User: What surface does this minibinder cover on its target, a DUF1488 family protein from Paraburkholderia?

Target: MQDAFDIADPRDDDRGGYLNFTIHDGTATIPGRISASAMRILMDATNYSPVEVFQANKMRIRSAAYKSRRQNPTLAMVMLGTVDFS

Starting binder: MSEEDRERIRRELERAIRTFLDKLRALRRLAFESEEPISPEELAEEAAFHVEDFTFNVEDIARKMEEAERRSQ

Co-folded model of the target and the binder:
Amino acid sequence: MQDAFDIADPRDDDRGGYLNFTIHDGTATIPGRISASAMRILMDATNYSPVEVFQANKMRIRSAAYKSRRQNPTLAMVMLGTVDFS
Amino acid sequence: MSEEDRERIRRELERAIRTFLDKLRALRRLAFESEEPISPEELAEEAAFHVEDFTFNVEDIARKMEEAERRSQ
């Protein structure tokens, strides 16, 4: 038996500062989003692009997305804010 | 809409409401009870983010209700 939960395909939103991404949960594919404030926390004092920040923090982001998805699996999108990384 | 569909959709809405309130309570703790509280600008930004999240989920539930009504024609 195989637990297939992964995140991929980060997409920067030039206007909002938040980041869109894709969640793969078994056969399900649902959208994810990280708030601008949460992105700033993950970025810390670096000059990295949002996509680079996503890749550098992939384990933290995946854990937060997994927790959120398991708490409410019927939601159509997983939106991660500062509360999900604190 | 069938009784089964109605009960399922009601539970989904209740979960969406609970998720929203839990997020706001957590945000309150970050703003007022943390050793390094978030800024007023971040508080407003995060509150708007969670309202948007909730609105999206309610719109999704409304779509499911419409679909369930069509199936019961």
């Amino acid at each position: 038996m195989q637990d297939a939960f992964d995140i991929a395909d980060p997409r920067d939103d030039d206007r909002g500062g938040y980041l869109n991404f894709t969640i793969h949960d078994g056969t399900a594919t649902i959208p994810g989003r990280i708030s601008a404030s949460a992105m700033r926390i993950l970025m810390d004092a670096t000059n990295y692009s949002p996509v680079e920040v996503f890749q550098a923090n992939k384990m933290r982001i995946r854990s937060a997305a997994y927790k959120s998805r398991r708490q409410n699996p019927t939601l159509a999108m997983v939106m991660l804010g500062t509360v999900d990384f604190s | 809409m069938s009784e089964e569909d109605r009960e399922r959709i009601r539970r989904e809405l209740e979960r969406a409401i609970r998720t929203f309130l839990d997020k706001l309570r957590a945000l309150r703790r970050l703003a007022f009870e943390s050793e390094e509280p978030i800024s007023p600008e971040e508080l407003a930004e995060e509150a708007a983010f969670h309202v948007e999240d909730f609105t999206f989920n309610v719109e999704d539930i409304a779509r499911k209700m419409e679909e369930a009504e069509r199936r019961s024609q």

Expert: It covers a patch of strands and the adjoining loops and helices. Binder helix 1 runs from target N72 and T74 to V83 and D84. Helix 2 crosses the target's strands around R33 and M79, reaching R40 on one side and the loop around A76 on the other. All structures and changes in binding here are predictions, not measurements.

User: With that as the working design, what does K23W do?

Expert: It is expected to be a far weaker binder. K23, on binder helix 1, forms a salt bridge with target D84, and with tryptophan there the binder cannot be placed reliably. Lost charge or added bulk could be responsible.

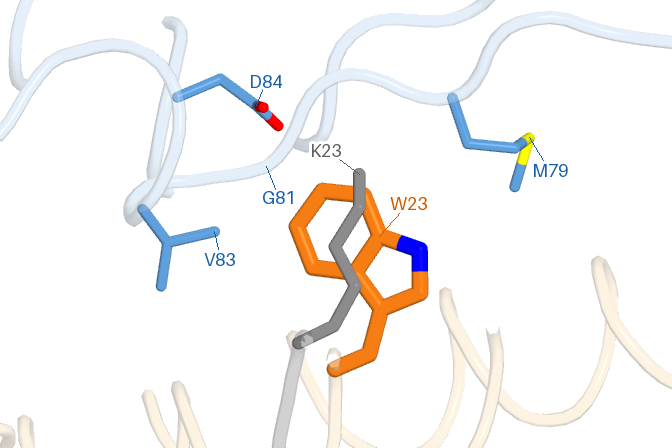
K23W near target V83 and D84, with the old side chain gray, the new one orange and target residues blue. Here and below, any dashes link polar atoms that lie close in one sampled model; the text counts only contacts that most of the models share.

User: What about E45V/F49H/E52K?

Expert: The modelled interface deteriorates sharply, leaving no dependable binding arrangement. These helix 2 edits remove the acids that pair with target R40 and R33, and swap the phenylalanine lying across the strands for a more polar ring. Their separate costs are unknown.

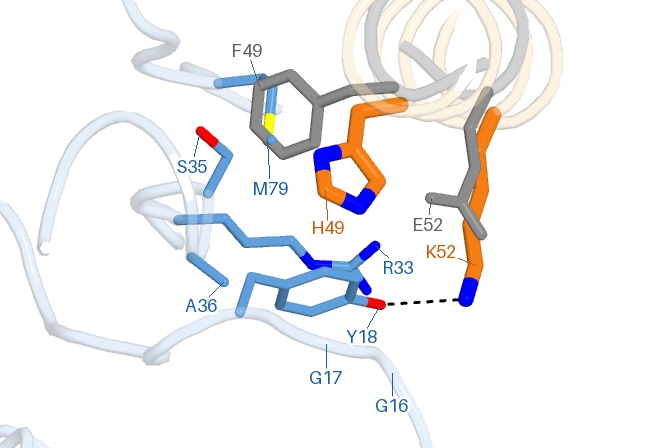
F49H and E52K beside target R33, S35 and M79.

User: And E45R/E46Y?

Expert: This variant is far inferior by the score, and its placement is uncertain. Arginine may repel target R40, while tyrosine may not fit where binder E46 hydrogen-bonds to target S35 and T82.

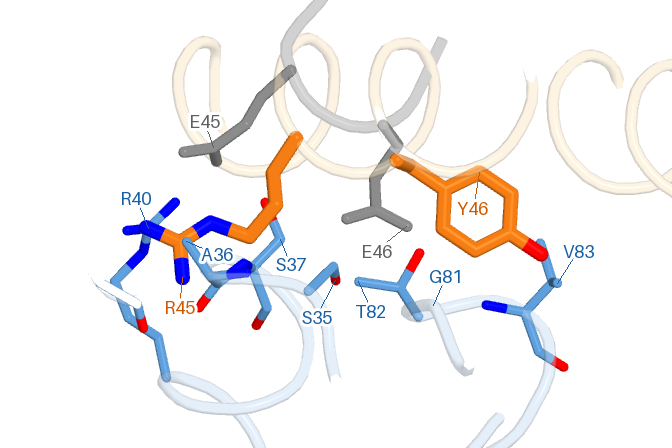
E45R/E46Y laid onto the earlier design's pose, near target S35, R40 and T82.

User: How does E42D/E46D/D53A fare?

Expert: It is about level by the score and is not kept. Binder D42 gains a salt bridge to target R40, D46 retains hydrogen bonds to target S35 and T82, and A53 still rests against target M79. Shorter side chains seem tolerated, though gains and losses could cancel.

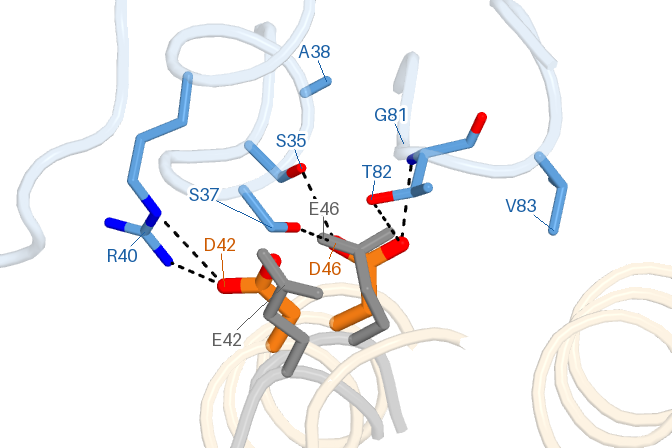
E42D and E46D among target S35, S37, R40 and T82.

User: What happens with L30A/E46Q/F56E?

Expert: It is computed to be strongly unfavorable, with no trustworthy pose. The edits shorten the leucine touching target T82 and V83, neutralize binder E46, and put a charge by nonpolar target A76 and M77. Any of these might contribute.

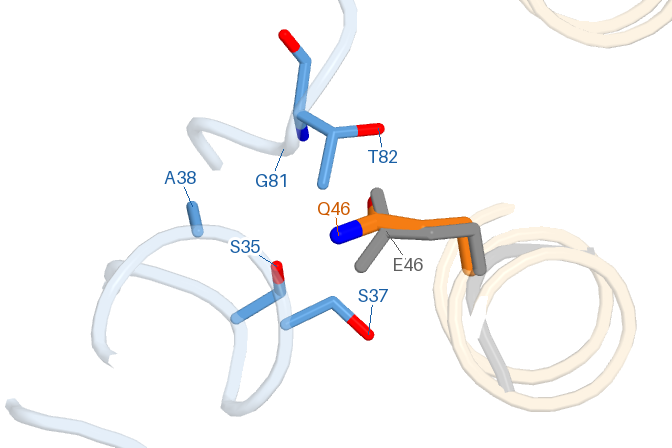
E46Q laid onto the earlier design's pose, near target S35, S37 and T82.

User: And T19S/E45M/T55V?

Expert: Predicted binding is essentially unchanged, so the starting binder remains the working design. Binder position 19 loses its hydrogen bond to target N72, position 45 loses its polar links to target S37 and R40, and position 55 has no lasting contact either way. Those links appear dispensable.

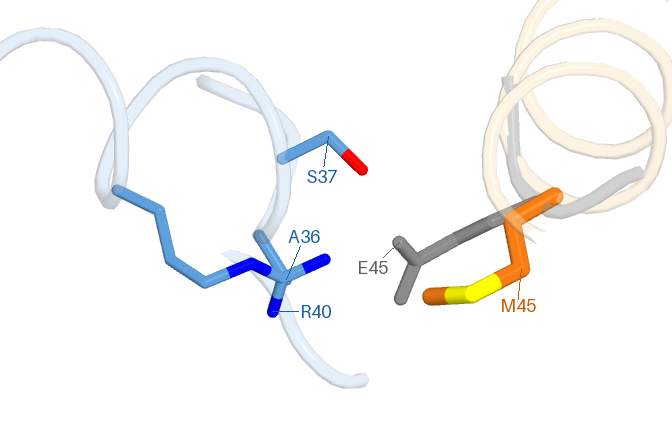
E45M next to target S37 and R40.

User: What does F49L do alone?

Expert: The modelled interface deteriorates. Binder F49 spans target R33 to S35 and M79 to G81, whereas leucine meets target Y18, S35 and M79. The broad, flat ring probably covers these strands more fully than a branched chain can.

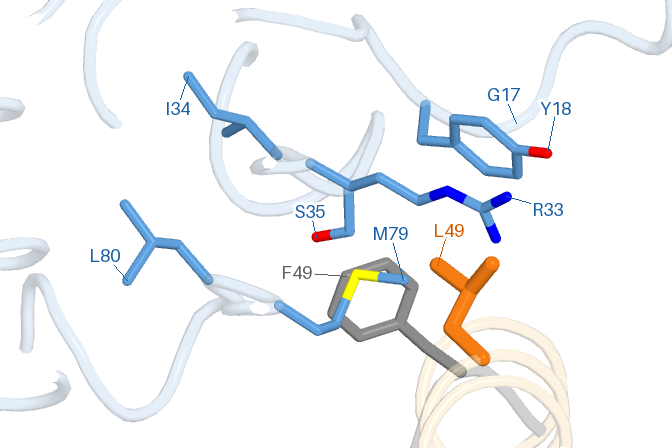
F49L against target Y18, R33, S35 and M79.

User: And F56I?

Expert: It is superior by the score and becomes the working design. Phenylalanine on binder helix 2 lies against target A76 and M77, while isoleucine only grazes them and M79. A smaller hydrophobic group may sit more easily by this loop, but the contacts do not explain the gain.

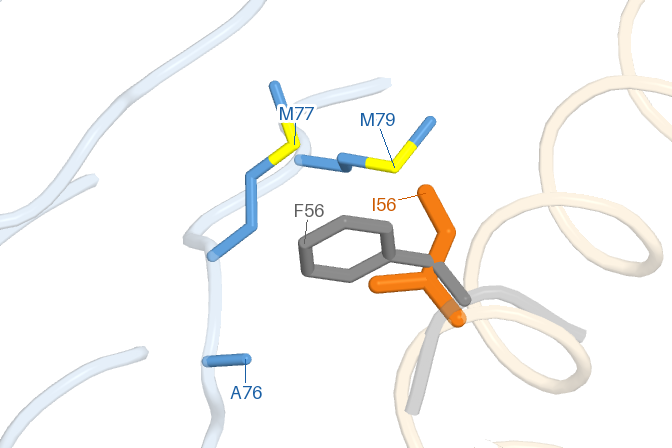
F56I beside target A76, M77 and M79.

User: What about N57F next door?

Expert: This edit is computed to be unfavorable. Asparagine brushes target L75 and A76, and phenylalanine presses more closely on L75. The added contact brings no benefit, perhaps because the site suits a small polar group.

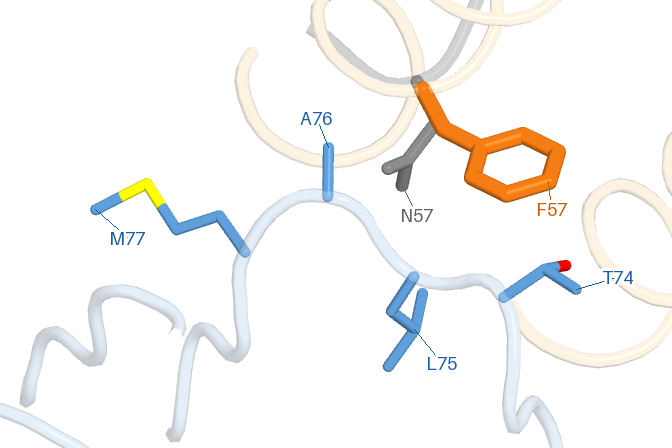
N57F beside target L75 and A76.

User: How does E45D compare?

Expert: It is expected to bind about as well, and is not adopted. The shorter acid loses the hydrogen bond to target S37 and the salt bridge to R40, again suggesting that they add little.

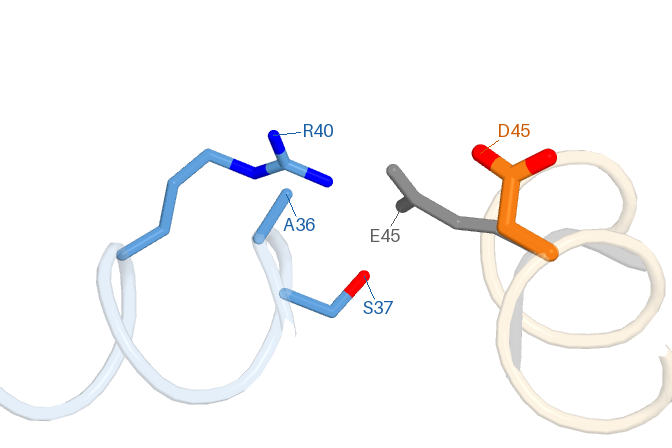
E45D near target S37 and R40.

User: And E12A/D22G/D60E?

Expert: That variant is inferior by the score. Binder A12 gives up the contact with target T74, while E60 still touches target A76. Position 22 has no regular partner, but glycine might loosen helix 1, whose L27 loses contact with target V83.

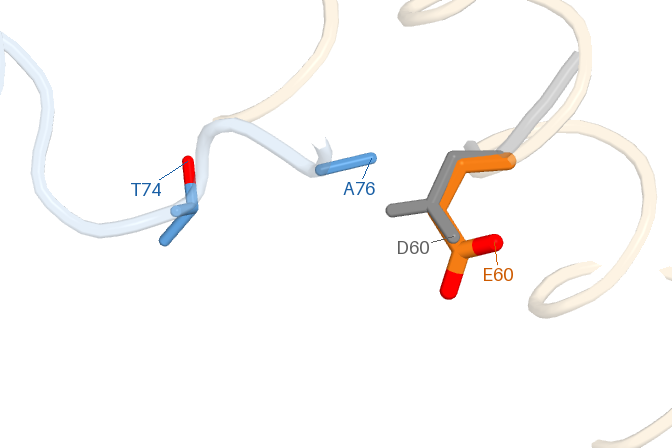
D60E near target T74 and A76.

User: What comes of E12Y/E42D/D53S?

Expert: The modelled interface improves, and all three edits join the working design. Binder Y12 and S53 maintain contact with target T74 and M79 respectively, D42 gains a salt bridge to target R40, and N57 now hydrogen-bonds to the backbone of target A76. That bridge also appears in an earlier neutral variant, so it cannot simply take the credit.

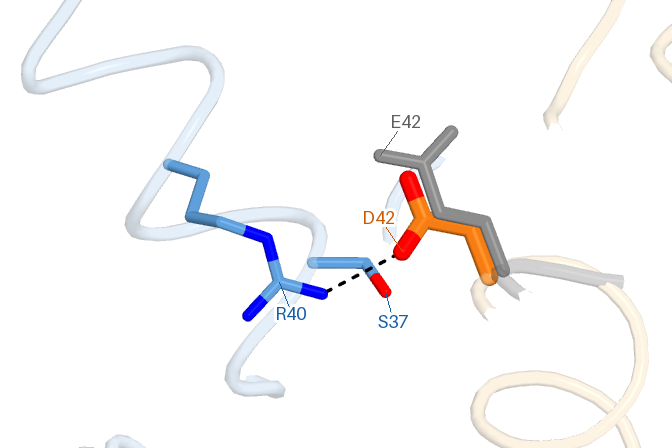
E42D beside target S37 and R40.

User: What does R15L do?

Expert: It is expected to give a stronger binder and is carried forward. Both side chains lie against target N72, and binder E52 picks up contact with target M79. Leucine may offer similar packing from helix 1 with less flexibility and no charge to accommodate.

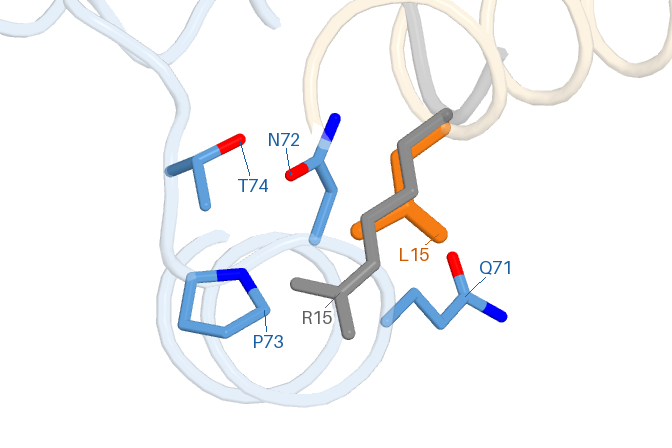
R15L beside target Q71, N72 and T74.

User: And A26G/E59R?

Expert: The pair is computed to be favorable, and both are kept. Binder G26 touches target V83 less than alanine does, and position 59 has no sustained contact before or after. A backbone hydrogen bond appears between binder L15 and target N72, but the cause of the gain is unclear.

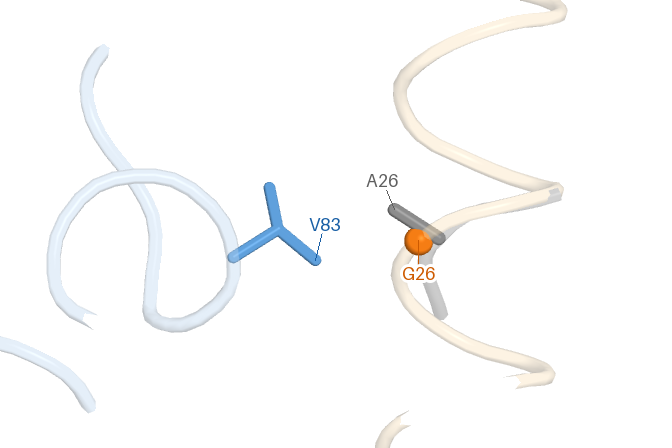
A26G next to target V83.

User: How about L21R?

Expert: It is computed to be neutral and is left out. Neither residue at this helix 1 position engages the target consistently.

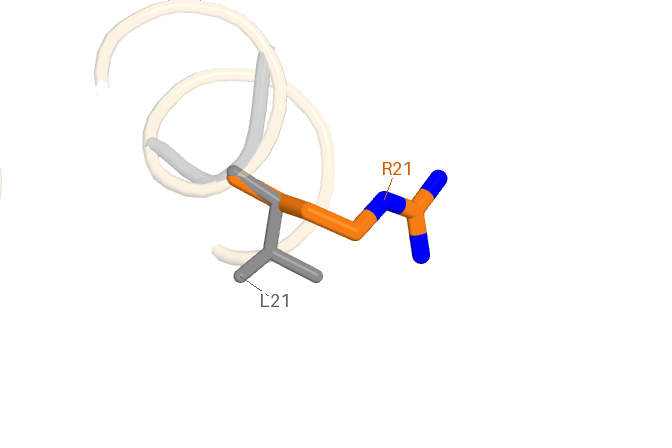
L21R, with no target residue close enough to draw.

User: And G26D/D60H?

Expert: A weaker binder is expected. Binder D26 meets target V83, possibly a poor setting for a charge, while H60 preserves contact with target A76. Binder L15 also loses its backbone bond to target N72, and N57 its contact with target L75. Neither edit is isolated.

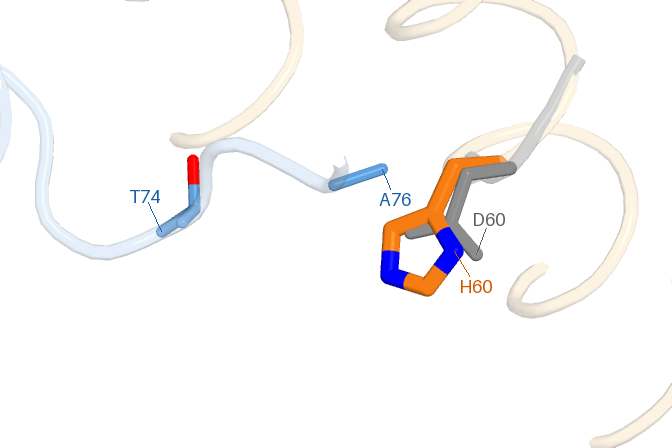
D60H near target T74 and A76.

User: What about Y12N/L15S/E46Q?

Expert: The modelled interface deteriorates. Binder N12 still touches target T74, but S15 retains only the backbone bond to target N72. Q46 keeps much of its hydrogen bonding, while neighboring E45 loses its bridge to target R40. Reduced packing or the missing charge at 46 could matter.

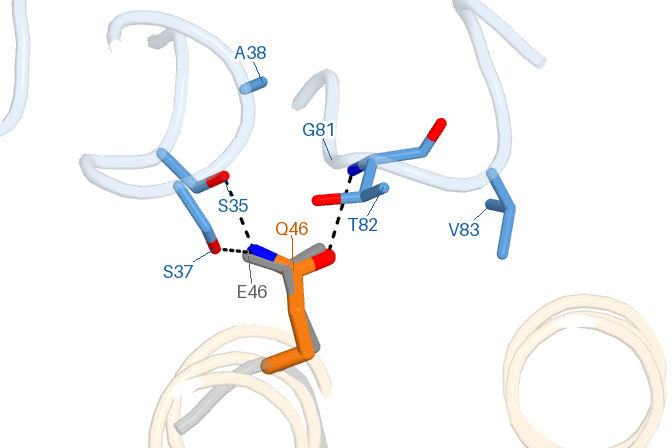
E46Q among target S35, S37 and T82.

User: And Y12H/G26W/I56F?

Expert: By the score it is far inferior. Binder H12 touches target T74, W26 meets target V83, and F56 lies on target A76 and M77. However, the backbone hydrogen bonds involving target N72 and A76 disappear, suggesting that extra bulk shifts the helices.

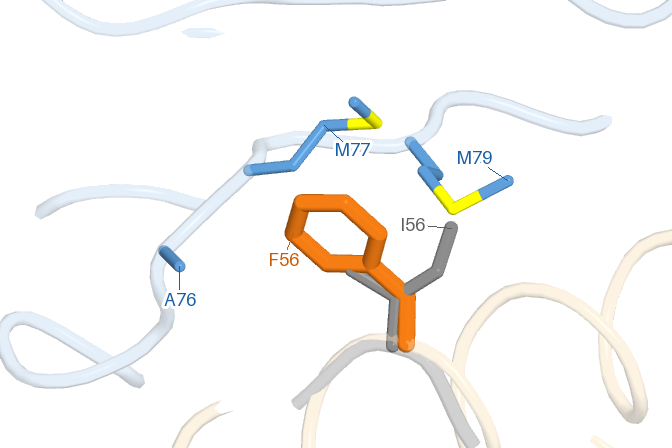
I56F beside target A76, M77 and M79.

User: Which design comes out best overall?

Expert: The one carrying E12Y/R15L/A26G/E42D/D53S/F56I/E59R. It is far superior to the start by the score, and its interface is predicted with confidence.

Final binder: MSEEDRERIRRYLELAIRTFLDKLRGLRRLAFESEEPISPEDLAEEAAFHVESFTINVRDIARKMEEAERRSQ

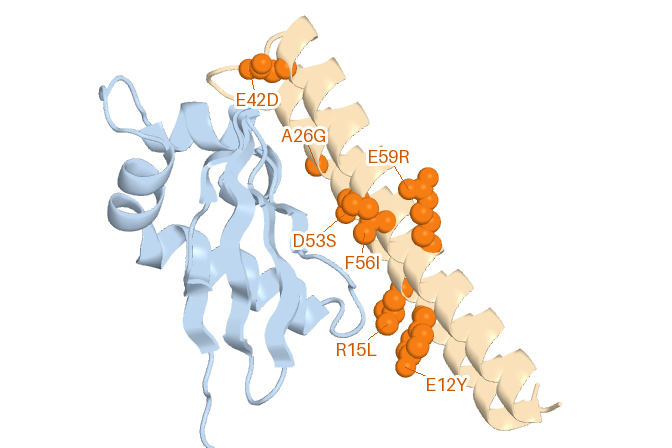
The final complex, with the target pale blue, the binder pale orange and side chains that differ from the start as orange spheres.

User: What does this target want from a binder?

Expert: The predictions favor phenylalanine at binder 49 across the strands and lysine at 23 opposite target D84. An acid at 46, bonding to target S35 and T82, also looks important, though that evidence comes from combined edits. Along the target loop from N72 to M77, they favor moderately sized hydrophobic residues at binder 15 and 56, and asparagine over phenylalanine at 57.

The best design also pairs binder D42 and E52 with target R40 and R33, sets L27 and L30 against target V83, and keeps position 26 small, though these are not tested singly. Binder 45 can apparently do without its salt bridge. The predictions argue against bulky aromatics at 23, 56 and 57 and, more tentatively, against bulk or charge at 26 and positive charges facing the target's arginines.